# Mutating an antibody Fv against an AsnC family protein

The starting design is an antibody Fv whose heavy and light chains meet around a loop of the target, an AsnC family protein.

Target sequence: MVRAYTVIDTGAGTSTAVCESIRALDGVAEAHVVGGEFDIVAELEGDHTHDLQRTLTAGIRTIEDVGTTRTYVCLE

Starting design: VH: EVQLLESGGGLVQPGGSLRLSCAASGFTFSRYRMSWVRQAPGKGLEWVSAITTSGDYTYYADSVKGRFTISRDNSKNTLYLQMNSLRAEDTAVYYCAKILWGLSYWGQGTLVTVSS VL: DIQMTQSPSSLSASVGDRVTITCRASQSVIIFLNWYQQKPGKAPKLLIYAADSLKSGVPSRFSGSGSGTDFTLTISSLQPEDFATYYCQQSLSLSPWTFGQGTKVEIK

Numbering runs sequentially along each chain, without an antibody scheme. All structures and binding effects here come from computer prediction, not laboratory measurement.

Target D26 sits at the center, hydrogen-bonded by the backbone of heavy W101 and G102 and by light N34 and S91. To one side, heavy R33 and Y57 engage the stretch from target R23 to V28, while heavy L100 rests against target M1, E45 and G46. To the other, the light chain follows the helix bearing target D51, R54 and A58.

Each candidate is built from and compared with the incumbent, the best design so far.

## 1. What does heavy R31E + heavy D56L do?

Heavy R31, in CDR-H1, lies against target M1, near the like charge of target R3. Heavy D56 grazes target H32. Computed binding goes up, and both mutations are carried forward. E31 keeps the M1 contact and forms a salt bridge with R3, while L56 remains peripheral. Turning repulsion into attraction is the likely benefit, though neither mutation is tested alone.

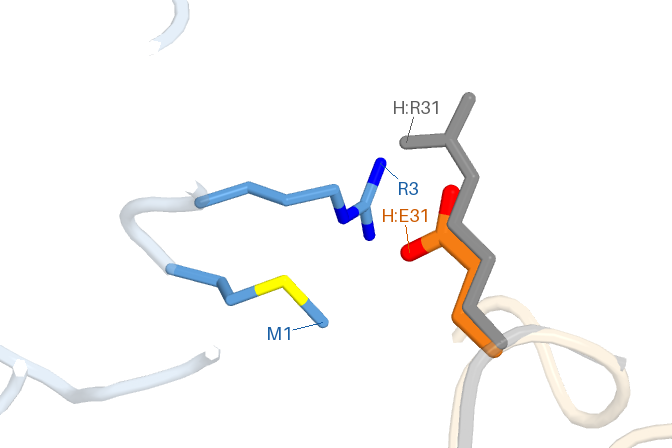
Heavy R31E near target M1 and R3, with the old side chain gray, the new one orange and target residues blue. Here and below, any dashes link polar atoms that lie close in one sampled model; the text goes by what most predictions agree on, which may be fewer bonds.

## 2. How does heavy Y57E + light S91Q fare?

Heavy Y57, in CDR-H2, leans on and hydrogen-bonds to target R23. Light S91, in CDR-L3, holds target D26 through backbone and side chain. This candidate comes out far behind in the prediction. Its placement is too uncertain to read new contacts, but losing the ring or crowding D26 could be responsible.

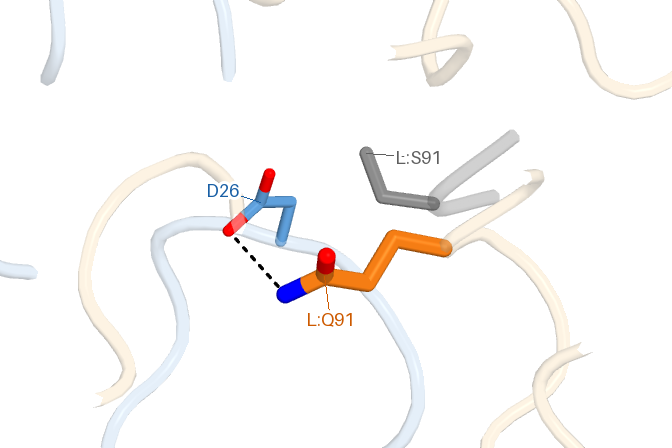
Light S91Q beside target D26.

## 3. What follows from heavy Y32R + heavy Y57M + light Y49N + light K55R?

Heavy Y32 touches target M1, and heavy Y57 engages target R23. Light Y49, a framework residue, hydrogen-bonds to target D51, and light K55 pairs with target D47. Computed binding goes down sharply. R32 adds a salt bridge to target E45 and R55 keeps its own, but M57 only skims R23 and N49 loses D51. The lost tyrosine contacts at heavy 57 and light 49 may outweigh the added charge pair.

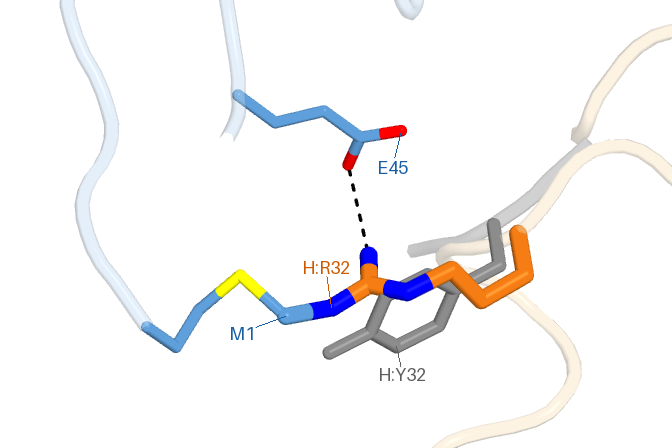
Heavy Y32R with target M1 and E45.

## 4. What happens with heavy W101G + light S91F?

Heavy W101, in CDR-H3, nestles against target D26, G27, D51 and T55, and light S91 hydrogen-bonds to D26. The prediction puts this pair far behind. G101 retains only the backbone bond to D26, and F91 touches D26 without bonding. Glycine probably leaves a hollow where the large ring was, and phenylalanine has no hydroxyl for the aspartate.

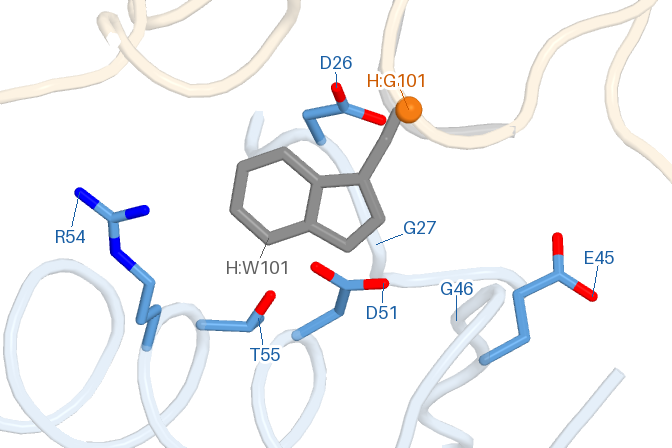
Heavy W101G among target D26, G27, E45, G46, D51, R54 and T55.

## 5. Where does light Y49N + light S93I land?

Light Y49 rests on and hydrogen-bonds to target D51, while light S93 brushes target A24. Computed binding goes down. Neither replacement keeps a lasting contact, and light L94 loses its backbone bond to A24. Asparagine again seems too short for D51, although disturbance of CDR-L3 may share the blame.

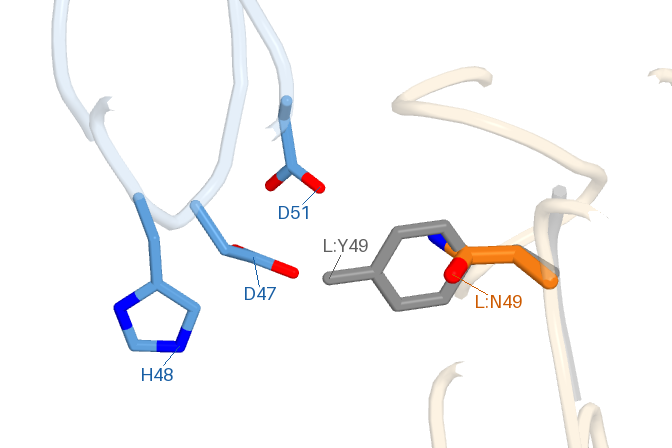
Light Y49N near target D47, H48 and D51.

## 6. What comes of light I30L + light L92K?

Light I30, in CDR-L1, sits against target A58, and light L92 skims target A24 and L25. Computed binding holds about level, so neither mutation is kept. L30 grazes target A58 and T62, while K92 is as loosely engaged as the leucine. These edge positions appear to carry little load.

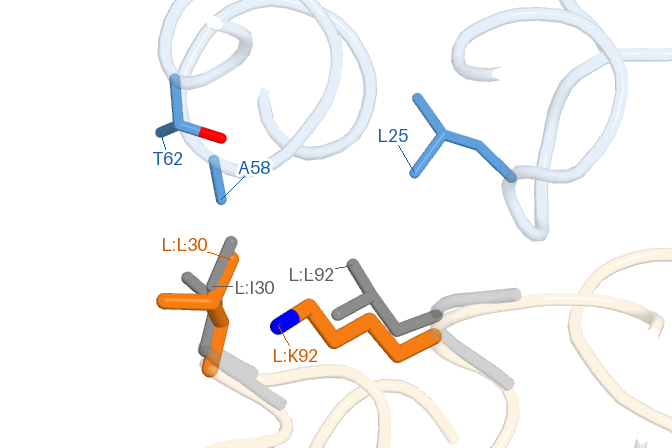
Light I30L + light L92K with target L25, A58 and T62.

## 7. What does heavy T53L do alone?

Heavy T53, in CDR-H2, touches target A29 in the incumbent. The prediction is essentially a tie, and the threonine stays. Leucine covers both A29 and E30 on this target strand, but heavy T52 loses target R23, so gain and loss may cancel.

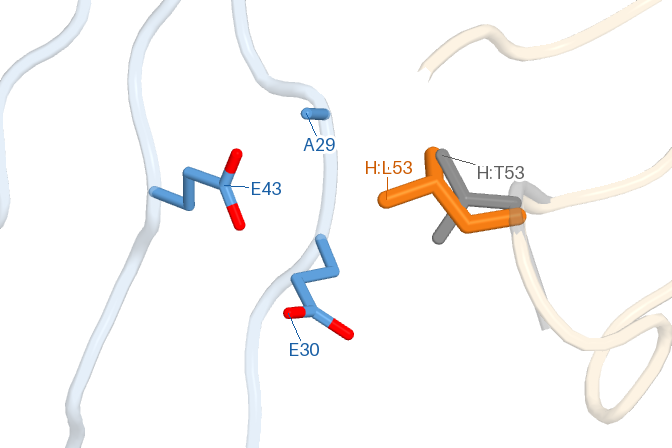
Heavy T53L near target A29, E30 and E43.

## 8. How does heavy L100F compare?

Heavy L100, in CDR-H3, lies against target E45 and G46. The candidate comes out ahead in the prediction and becomes the incumbent. Phenylalanine keeps those contacts and reaches target M1 and D47, though heavy E31 slips off M1 and heavy T53 off target A29. A broad, flat ring probably covers the backbone exposed at G46 better than leucine can.

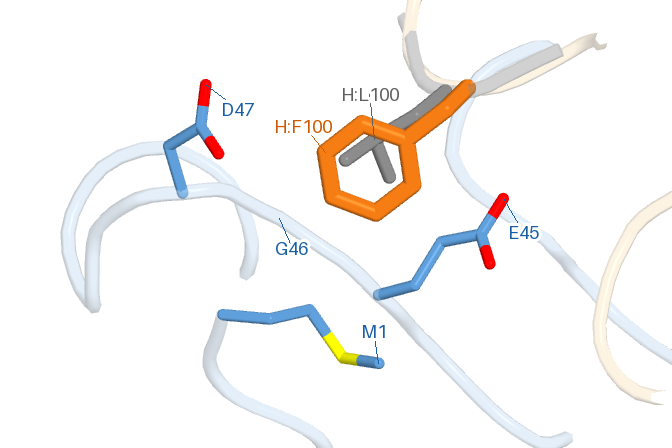
Heavy L100F with target M1, E45, G46 and D47.

## 9. What about heavy L56R + light F32L?

Heavy L56 just reaches target H32. Light F32, in CDR-L1, spans target L25, D26, A58 and G59, between loop and helix. Computed binding goes down. R56 finds no steady partner, and L32 merely brushes L25 and D26. The likelier cause is that leucine cannot bridge the gap the ring filled.

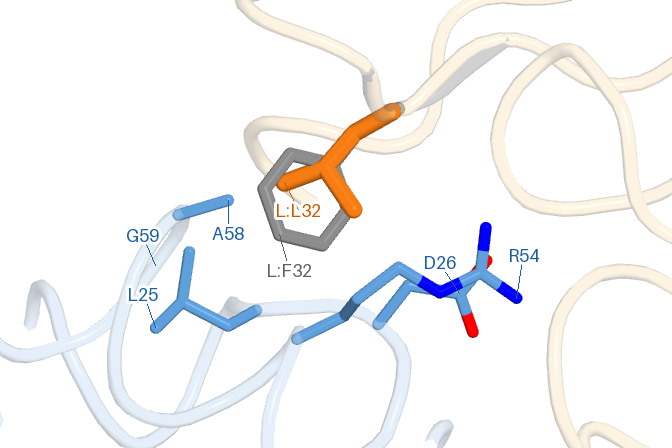
Light F32L near target L25, D26, R54, A58 and G59.

## 10. What results from heavy T53L + heavy S54D + light F32Y + light P96S?

Heavy T53 now hydrogen-bonds to target E30, and light F32 spans the target's loop and helix. Heavy S54 and light P96 have no stable target contacts. Computed binding goes up, and all four mutations join the incumbent.

Heavy L53 covers target A29 and E30, and light Y32 keeps an aromatic ring against target L25, D26 and G59. Light S96 stays clear of the target, while heavy D54 sits near the like charge of E30. The contacts do not explain the gain, and T53L alone made little difference earlier.

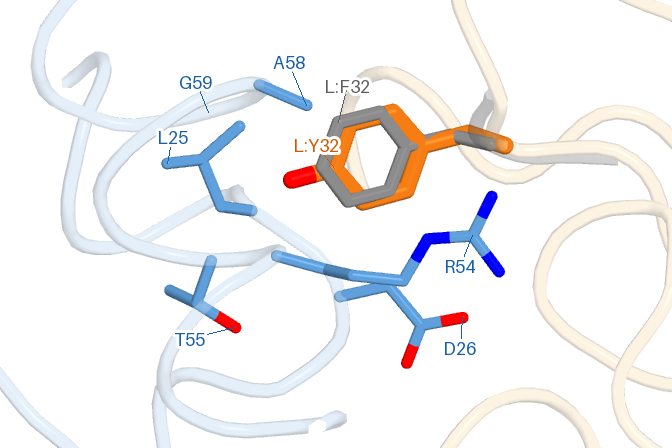
Light F32Y among target L25, D26, R54, T55, A58 and G59.

## 11. How does heavy Y32A + heavy R33S + heavy I99L + light I30T perform?

Heavy Y32 touches target M1, and heavy R33 hydrogen-bonds to the backbone of target R23, L25 and V28. Heavy I99 grazes target D26 and E45, and light I30 meets target A58. The candidate falls behind in the prediction. A32 and S33 lose contact, L99 changes little, and T30 bonds to the A58 backbone. Losing arginine's long reach to the backbone carbonyls is a plausible main cost.

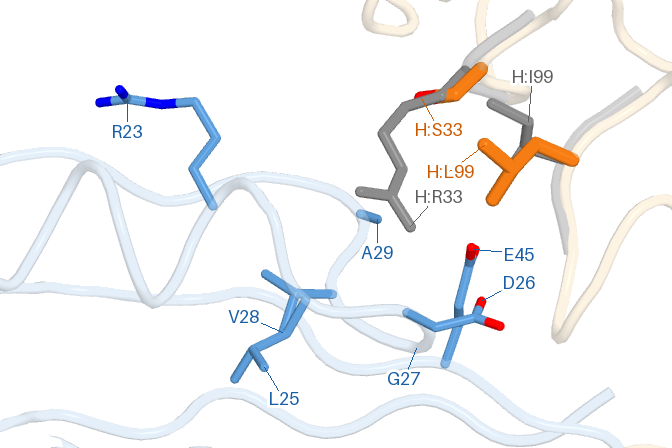
Heavy R33S + heavy I99L near target R23, L25, D26, V28 and E45.

## 12. What is the effect of light S91N + light S95K?

Light S91 hydrogen-bonds to target D26, while light S95 has no regular partner. Computed binding is about unchanged, and the incumbent stands. N91 preserves the D26 bond, and K95 only skims target E20. Given the glutamine and phenylalanine candidates, position 91 seems to suit a compact hydrogen-bond donor.

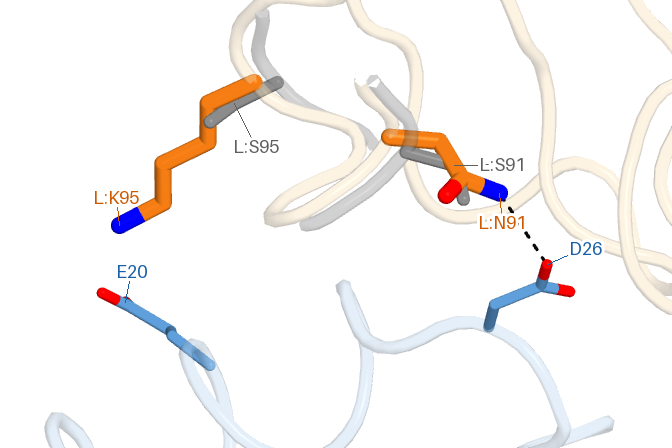
Light S91N + light S95K with target E20 and D26.

## 13. How does heavy Y32F + heavy L56D turn out?

Heavy Y32 lies against target M1, and heavy L56 is now clear of the target. The two designs run about even in the prediction, so nothing is adopted. F32 keeps the M1 contact, suggesting the hydroxyl is dispensable. D56 also stays clear, and this harmless reversion hints that R31E drove the first candidate's gain.

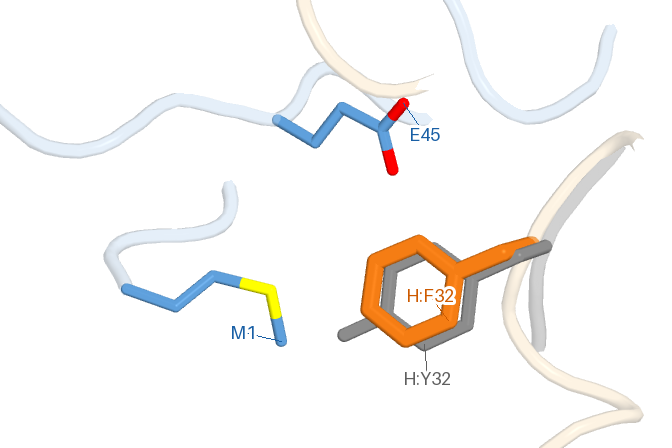
Heavy Y32F beside target M1 and E45.

## 14. What does heavy Y57R + light L94Y bring?

Heavy Y57 rests on target R23. Light L94 touches target A24, and their backbones share a hydrogen bond. Computed binding goes down steeply. R57 puts positive charge beside R23, Y94 loses the backbone bond, and heavy R33 releases the R23 backbone. Repulsion and added bulk could each unsettle this target helix's fit.

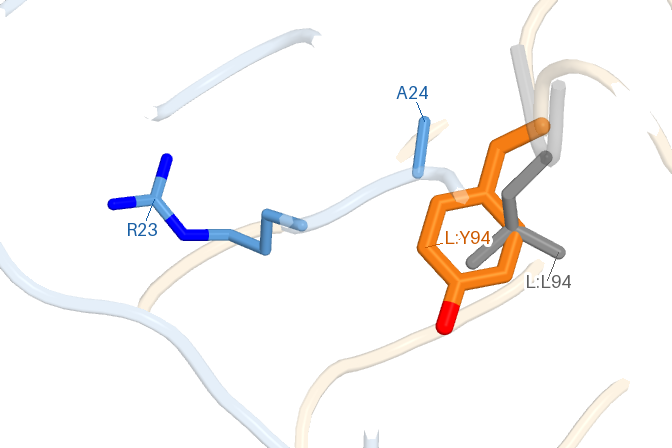
Light L94Y next to target R23 and A24.

## 15. Where does light S95I leave things?

Light S95, in CDR-L3, makes no consistent target contact. The prediction shows no real change, and serine remains. Isoleucine only brushes target A24. As with lysine earlier, the position seems too peripheral to matter much.

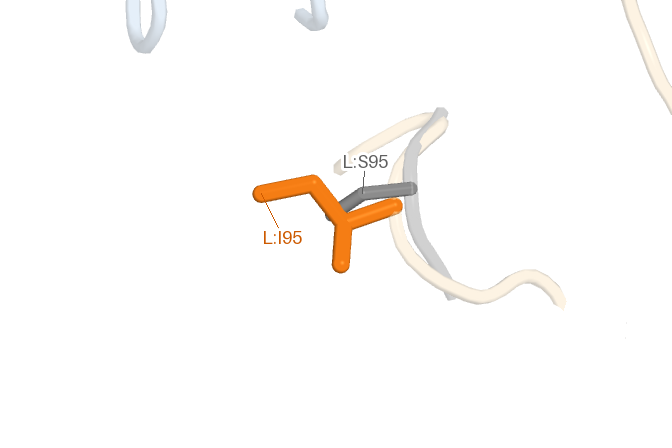
Light S95I, with no target residue close enough to draw.

## 16. What happens under heavy L53S + heavy D54S + heavy F100L + light W97R?

Heavy L53 covers target A29 and E30, with heavy D54 near E30. Heavy F100 meets target M1, E45 and G46, and light W97 grazes target D26. This candidate comes out far behind in the prediction.

S53 hydrogen-bonds to E30, S54 makes no contact, and L100 gives up M1. Light R97 and heavy R33 form salt bridges with D26, but heavy W101 loses its bonds to D26 and the E45 backbone. The new charge may disrupt the central network, on top of the cost of undoing L100F.

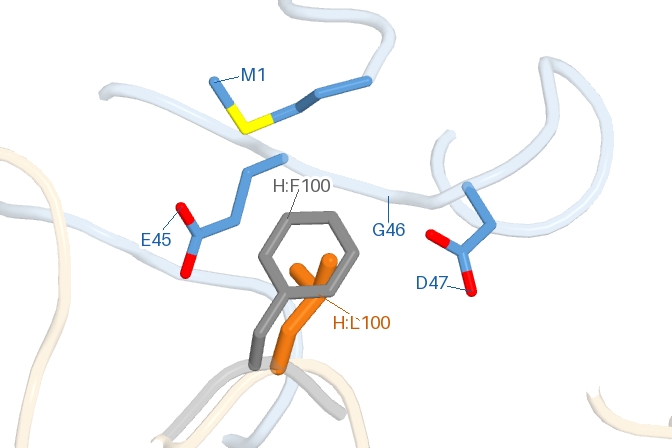
Heavy F100L with target M1, E45, G46 and D47.

## 17. How does heavy Y57L + light L94E do?

Heavy Y57 lies along target R23, and light L94 touches and backbone-bonds to target A24. Computed binding goes down by a wide margin. Both replacements keep those contacts, and heavy T52's loss of R23 also occurs in neutral candidates, so the contacts explain little. Leucine may miss the attraction between an aromatic ring and arginine, or glutamate may suit the nonpolar A24 poorly.

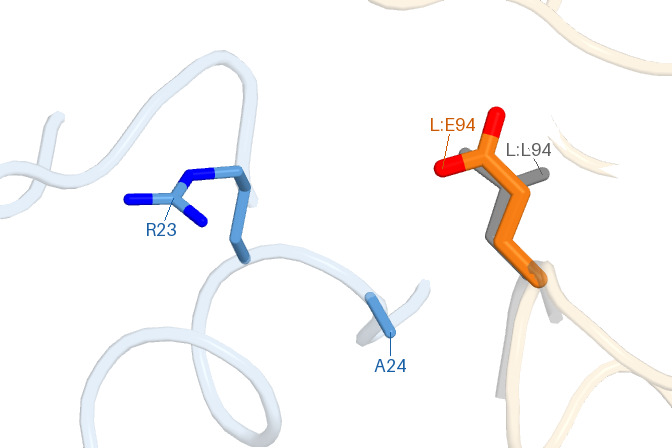
Light L94E beside target R23 and A24.

## Which design leads overall?

Candidate 10 does, finishing far ahead of the start in the prediction, with a confidently modelled interface. It carries heavy R31E + T53L + S54D + D56L + L100F and light F32Y + P96S.

Final design: VH: EVQLLESGGGLVQPGGSLRLSCAASGFTFSEYRMSWVRQAPGKGLEWVSAITLDGLYTYYADSVKGRFTISRDNSKNTLYLQMNSLRAEDTAVYYCAKIFWGLSYWGQGTLVTVSS VL: DIQMTQSPSSLSASVGDRVTITCRASQSVIIYLNWYQQKPGKAPKLLIYAADSLKSGVPSRFSGSGSGTDFTLTISSLQPEDFATYYCQQSLSLSSWTFGQGTKVEIK

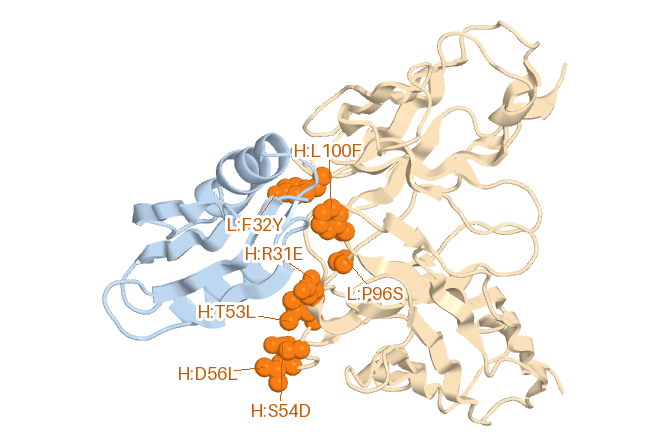
The final complex, with the target pale blue, the binder pale orange and side chains that differ from the start as orange spheres.

## What does this target want from a binder?

The predictions favor surrounding target D26 with neutral hydrogen-bond donors: the backbone of heavy W101 and G102, plus serine or asparagine at light 91. Heavy R33 supplies the reach to the neighboring target backbone.

Around that center they favor aromatic rings: heavy W101 by target G27 and D51, light Y32 across L25 and G59, light Y49 at D51, heavy Y57 along R23, and heavy F100 over M1, E45 and G46. Only F100 has a gain shown in isolation. Every replacement of heavy Y57 falls far behind, but always alongside other mutations, as do both replacements of light L94.

At the rim, light D52 and K55 complement target R54 and D47. Glutamate appears preferable to arginine at heavy 31, although its salt bridge to target R3 is not among the final contacts. Heavy 56 and light 30, 92 and 95 look tolerant.

The predictions argue against shrinking the central rings, enlarging light 91 beyond asparagine, placing positive charge beside target R3 or R23, and trading close fit for an extra salt bridge.